The starting design is a nanobody of 117 residues, modelled against a mostly helical face of its target, an ABM domain-containing protein.

Starting nanobody: QLQLVESGGGLVQAGGSLRLSCTASGSARAMGWFRQGPGKEREFVASINVVYGTTYYVDSVKGRFTISRDNAKNTLYLQMNSLKSEDTAVYYCAAGGWDRGRENLHWGKGTRVTVSS

Target: MAKVTLKGFILVPESELEIIKSELIIHKLLTLEEPGCITFDVTENSENPFRFDVYEEFIDKSTFEYHQARVKASHWGKITVHIERYYEIVD

The two are predicted to dock like this:
Amino acid sequence: MAKVTLKGFILVPESELEIIKSELIIHKLLTLEEPGCITFDVTENSENPFRFDVYEEFIDKSTFEYHQARVKASHWGKITVHIERYYEIVD
Amino acid sequence: QLQLVESGGGLVQAGGSLRLSCTASGSARAMGWFRQGPGKEREFVASINVVYGTTYYVDSVKGRFTISRDNAKNTLYLQMNSLKSEDTAVYYCAAGGWDRGRENLHWGKGTRVTVSS
């Protein structure tokens, strides 16, 4: 089984910064409870307050795909459908 | 350091009600309730965005549970009505915010709810 690593960043519009920062807390809590989630880190970029750097690890492809499906159907997924993501996935 | 203290759990008959409380020692940006039933993994119940007041519930509790917050008391509530045996669990309060660019996540110790038939 090959670990899946996702890294990259998202850019949040200024008008949505406060709601996104609040909702991201619940999103992280939910992701850390998923079977097969090894790591889920999001940090504010020190140079750009509207950029959030993302690093995720899952034990295999099936747990990563479960995560993607859960996110798409989640409240977080709905409120962030328009947010562009700049990710690199290594599996 | 944010501390969360839950209270209000107990034994109640099916169809009954309980109100859970969670007092936070400081401010948070989001708070929520999670639960862990016997032999089960912890699951999400409800959350509130502290800044905007928006709420979200897992489907199995919609219409029966209401999450709310008293900002002045830094206290989160979960009003649980029409309780069912499957609601039996330890209920955990969770909260977090951002501290120096990082998430600062916290869990309470939990409060036990037992729903008897």

Numbering runs sequentially along each chain and follows no antibody scheme. The binder's Phe34, Phe44, Leu105 and Trp107 cover a nonpolar patch around target Leu29 and Leu30, while its Arg29, Asn49 and Tyr52 meet the more polar stretch from target Glu18 to Glu23. The binder loop from Trp98 to Glu103 reaches across the helix to the target strand at Val42 to Glu44. All structures and outcomes here are computed, and none has been tested experimentally.

What does W98L do to the starting design? It ranks far worse. The binder's Trp98 hydrogen-bonds to the backbone of target Lys21 and lies between Lys21, Leu24 and Ile25 on the target's helix and Val42, Thr43, Glu44 and Phe52 on its strands. With leucine, the nanobody cannot be placed reliably. A smaller side chain with no hydrogen-bond donor probably cannot do the indole's job, and the starting design remains the incumbent.

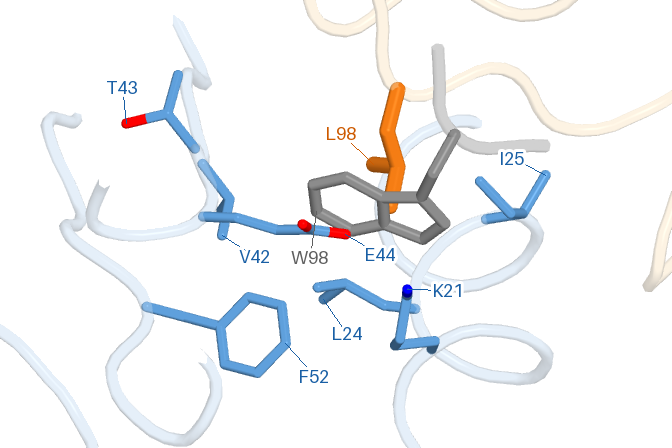
W98L laid onto the earlier pose near target Lys21, Leu24 and Phe52, with the old side chain gray, the new one orange and target residues blue. The close-ups each come from a single predicted structure, whose polar contacts are dashed; some don't hold up in repeat predictions, and the text doesn't count them.

How does E103F fare? Computed binding goes down. The binder's Glu103 rests on target Ile25 and forms a salt bridge with target Lys28. Phenylalanine gives up the charge pair, still touches both residues and reaches target Leu24 and Val42. Elsewhere, binder Tyr56 gains hydrogen bonds, while binder Trp98 loses touch with target Glu44. The added contacts do not pay off, perhaps because a rigid ring fits awkwardly beside the tryptophan.

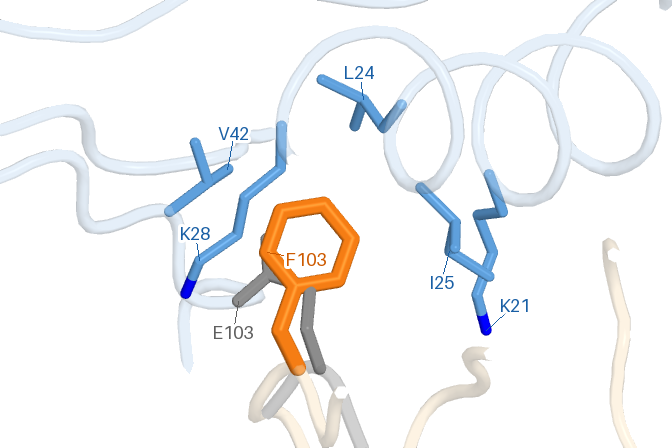
E103F beside target Leu24, Ile25, Lys28 and Val42.

What follows when N49Q and A94Y come together? The pair ranks far worse. In the incumbent, binder Asn49 hydrogen-bonds to target Glu23, and binder Ala94 sits against target Leu29. The variant has no dependable pose. The longer amide may overshoot its partner or the tyrosine may crowd the helix, but this round cannot separate the two.

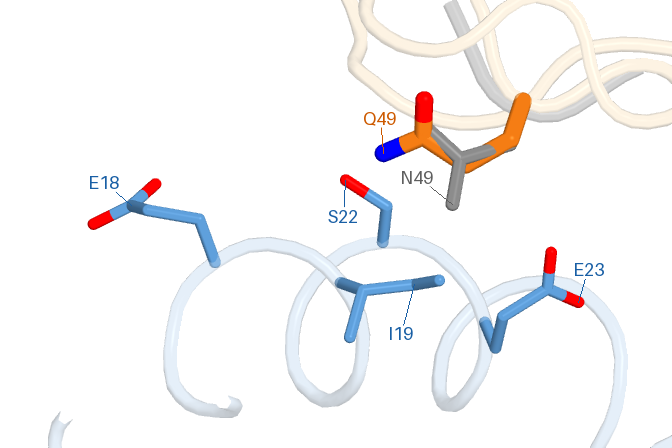
N49Q laid onto the earlier pose near target Ser22 and Glu23.

And if the replacement is W98Y? Computed binding drops steeply, and the model finds no convincing placement. Tyrosine is aromatic and can donate a hydrogen bond, but its single ring and differently placed donor may be unable to fill the groove while reaching the backbone of target Lys21.

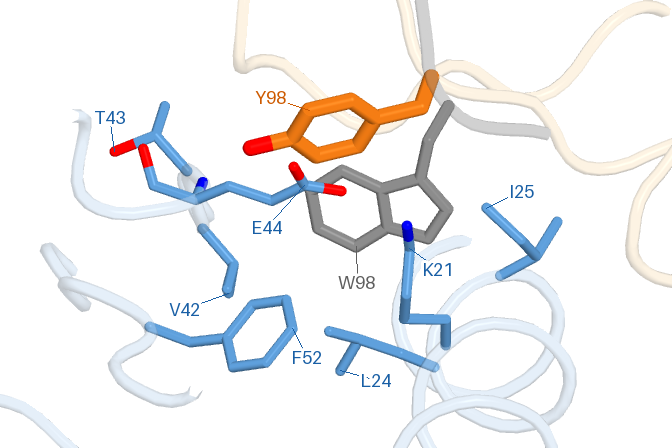
W98Y laid onto the earlier pose among target Lys21, Ile25, Val42 and Phe52.

Where does R29G land? It ranks better and becomes the incumbent. The binder's Arg29 makes a salt bridge with target Glu18 and hydrogen-bonds to target Ser22, but it also brings a positive charge close to target Lys21. Glycine only grazes target Ser22 and Ile25. Meanwhile binder Asn49 and Tyr56 gain hydrogen bonds to target Ser22 and Glu23 respectively, and binder Glu103 loses its salt bridge. Relief of charge repulsion, or room for the neighbours to settle, may outweigh the losses.

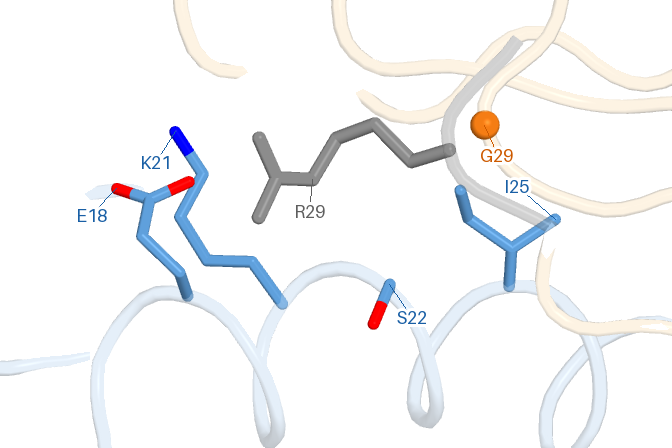
R29G with target Glu18, Lys21, Ser22 and Ile25.

With R29G carried forward, what does W98L do? The variant ranks far worse. Binder Trp98 has the same partners as at the start, and leucine again leaves the pose uncertain, so the gains elsewhere apparently cannot cover for the missing indole.

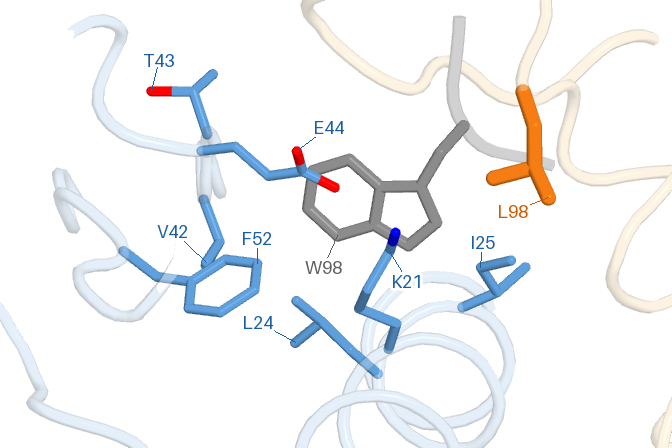
W98L among target Lys21, Leu24, Val42 and Phe52.

What is the effect of G96L? Computed binding goes down sharply. The binder's Gly96 only brushes target Ile25, and the leucine variant yields no trustworthy complex. Light contact need not mean spare room: glycine may let the loop lie close to the helix, or take a shape that leucine resists.

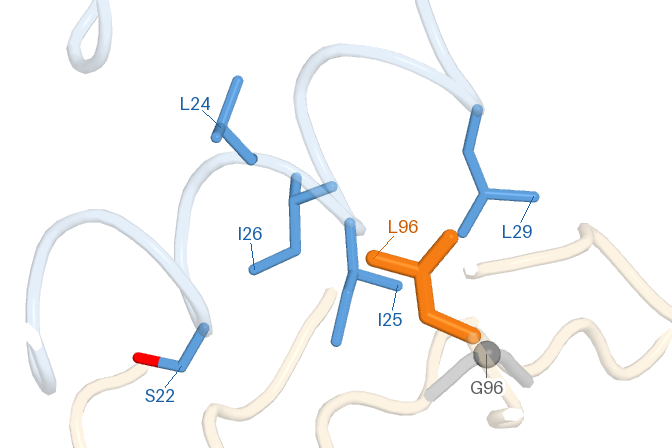
G96L laid onto the earlier pose near target Ile25, Ile26 and Leu29.

How do E103W and L105W perform as a pair? They rank far below the incumbent. Binder Glu103 lies against target Leu24 and Lys28 and hydrogen-bonds to the backbone of target Ile25, while binder Leu105 covers target Lys28 and Leu29. With both replaced, no reliable arrangement emerges. Two indoles so close together may be too bulky, though neither can be blamed individually.

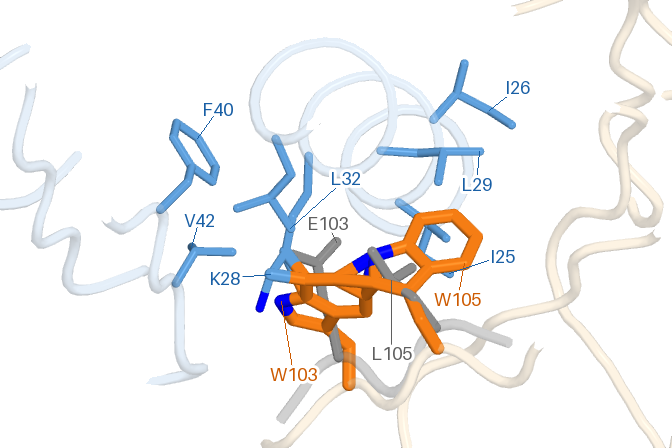
E103W and L105W near target Ile25, Lys28, Leu29 and Leu32.

What comes of Y56W with G101E? Computed binding falls a long way. The binder's Tyr56 hydrogen-bonds to target Glu23 and His75 and leans on target Ile26, whereas tryptophan merely rests against His75. Binder Glu101 keeps glycine's backbone hydrogen bond to target Glu44 and adds packing there and on target Ser46. The lost hydroxyl bonds could be responsible, as could an acid placed beside an acid.

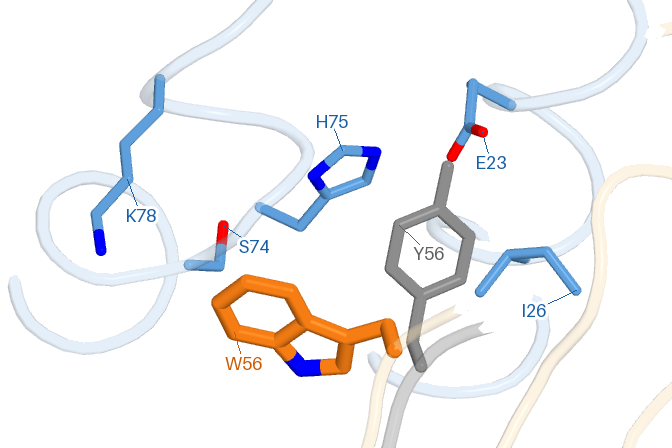
Y56W with target Glu23, Ile26 and His75.

Where do Y56Q and W98H together leave the design? It ranks far worse than the incumbent. These replacements remove both the binder's tyrosine hydroxyl, which bonds to target Glu23 and His75, and its indole, which reaches from target Lys21 to Phe52. The resulting pose is too uncertain to read new contacts from. Histidine may be too small for the groove, in keeping with leucine and tyrosine at that position, but the glutamine could also contribute.

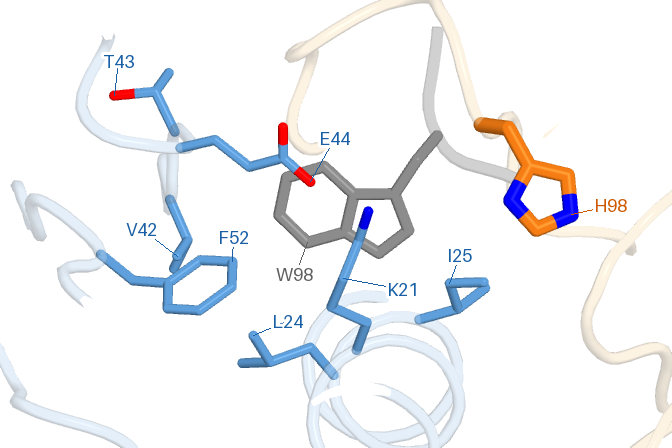
W98H laid onto the earlier pose among target Lys21, Leu24, Val42 and Phe52.

What about G101H on its own? It ranks far worse. Histidine preserves the backbone hydrogen bond to target Glu44 and adds packing on that residue, and binder Glu103 settles back against target Ile25. These contacts do not explain the decline.

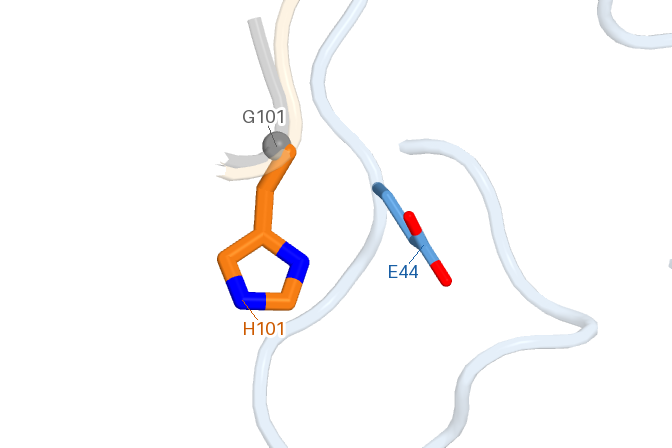
G101H next to target Glu44.

Which way does N49H move computed binding? Down, by a wide margin. The binder's Asn49 hydrogen-bonds to target Ser22 and Glu23. Histidine touches both, along with target Ile26, but bonds to neither, and binder Trp107 loses contact with target Glu33. This polar spot seems to reward the geometry of a small amide more than extra surface.

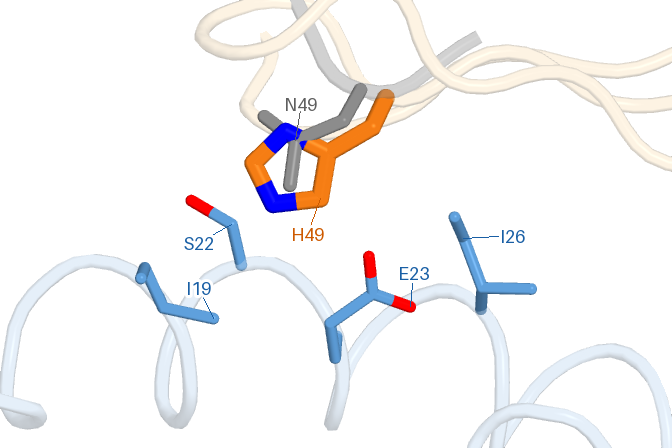
N49H near target Ile19, Ser22, Glu23 and Ile26.

How does E103I compare with the incumbent? It ranks better and is carried forward with R29G. Glutamate lies against target Leu24 and Lys28, with no salt bridge in this background. Isoleucine packs against target Leu24, Ile25, Lys28 and Val42, and its backbone hydrogen-bonds to that lysine. Phenylalanine reaches the same residues in the starting design and ranks worse, so the patch probably prefers a compact nonpolar group, although the backgrounds differ.

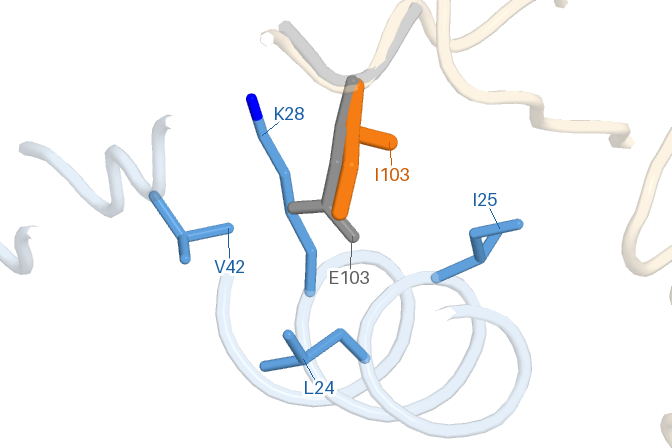
E103I among target Leu24, Ile25, Lys28 and Val42.

Now that the binder has Ile103, what does W98L give? Computed binding goes down. This time there is a pose to inspect: of all the tryptophan's partners, leucine keeps only target Lys21, and without the hydrogen bond. Binder Ile103 also loses target Val42, suggesting that the indole helps seat its neighbour.

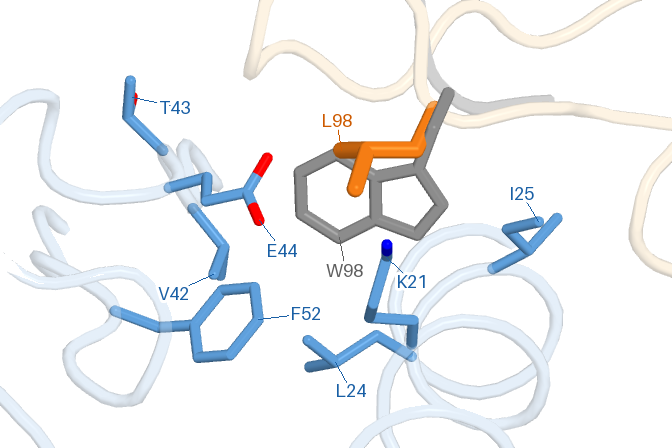
W98L with target Lys21, Ile25, Val42 and Phe52.

What happens with G101K and R102N together? The pair ranks better, giving a new incumbent. Binder Lys101 retains the backbone hydrogen bond to target Glu44 and adds packing on target Glu44 and Ser46. Binder Asn102 hydrogen-bonds to target Thr43, which arginine only rests against, while binder Trp98 loses its contact with that threonine. A positive charge near the glutamate may help, though no salt bridge appears, and so may the new hydrogen bond. The credit stays with the pair.

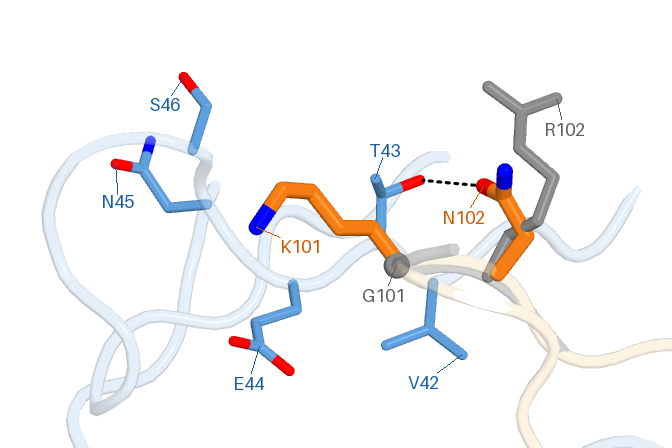
G101K and R102N along target Thr43, Glu44 and Ser46.

How does this incumbent respond to W98L? Its computed binding drops heavily. Tryptophan spans target Lys21, Leu24, Ile25 and Phe52, while leucine touches only the lysine and cannot bond to its backbone. Binder Asn49 and Tyr52 lose hydrogen bonds to target Ser22 and Ile19 respectively, and binder Ile103 leaves target Val42, so the disturbance appears to spread across the interface.

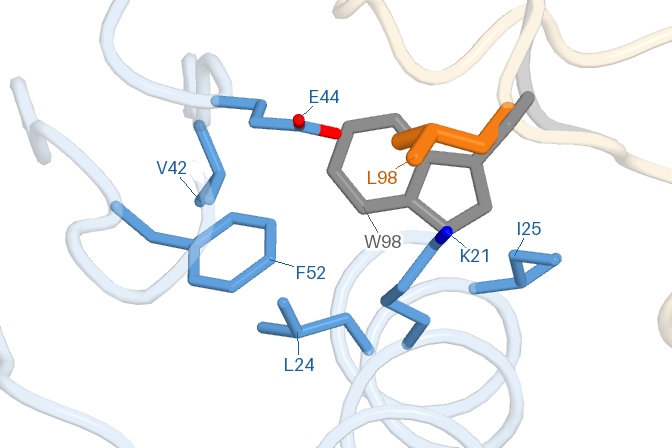
W98L near target Lys21, Leu24, Ile25 and Phe52.

What if W98L is combined with K101G? The combination ranks far worse. Leucine again reaches only target Lys21, and glycine keeps the backbone bond to target Glu44 but gives up lysine's packing. Since W98L alone already costs a great deal, this round says little about the lysine itself.

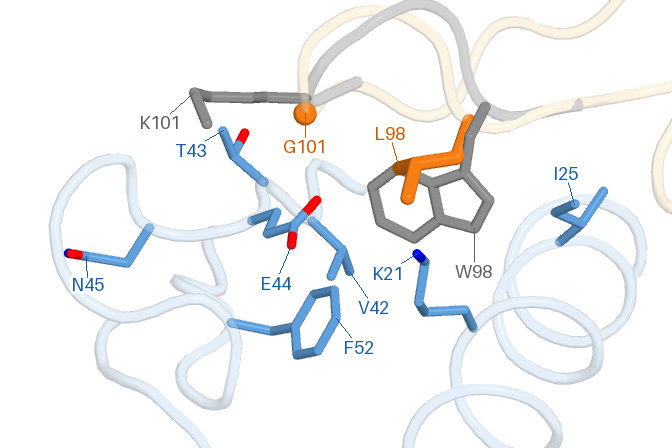
W98L and K101G with target Lys21, Val42, Glu44 and Phe52.

The best design of the series carries R29G, G101K, R102N and E103I. It ranks far better than the start, and its interface is predicted with confidence.

Its sequence is: QLQLVESGGGLVQAGGSLRLSCTASGSAGAMGWFRQGPGKEREFVASINVVYGTTYYVDSVKGRFTISRDNAKNTLYLQMNSLKSEDTAVYYCAAGGWDRKNINLHWGKGTRVTVSS

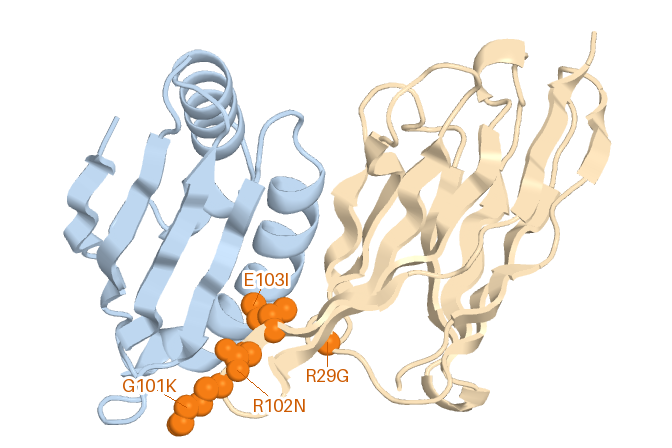
The whole final complex, with the target pale blue, the binder pale orange and the side chains that differ from the start as orange spheres.

Against this target, the predictions most consistently favor tryptophan at binder position 98, filling the groove between helix and strands and bonding to the backbone of target Lys21. Beside it they favor a compact nonpolar residue, isoleucine, at 103. Along the target strand they prefer binder Lys101 and Asn102 as a pair, hydrogen-bonded to target Glu44 and Thr43. The binder's Asn49 and Tyr56 supply an amide and a hydroxyl for target Ser22, Glu23 and His75, while its Phe34, Phe44, Ala94, Leu105 and Trp107 keep the patch at target Leu29 and Leu30 covered.

On the binder, the predictions argue against smaller residues at 98, aromatic rings at 103, histidine at 49 or 101, and leucine in place of Gly96. At position 29, close to target Lys21, they prefer glycine to arginine. Shape and hydrogen-bond geometry appear to matter more here than simply touching more of the target.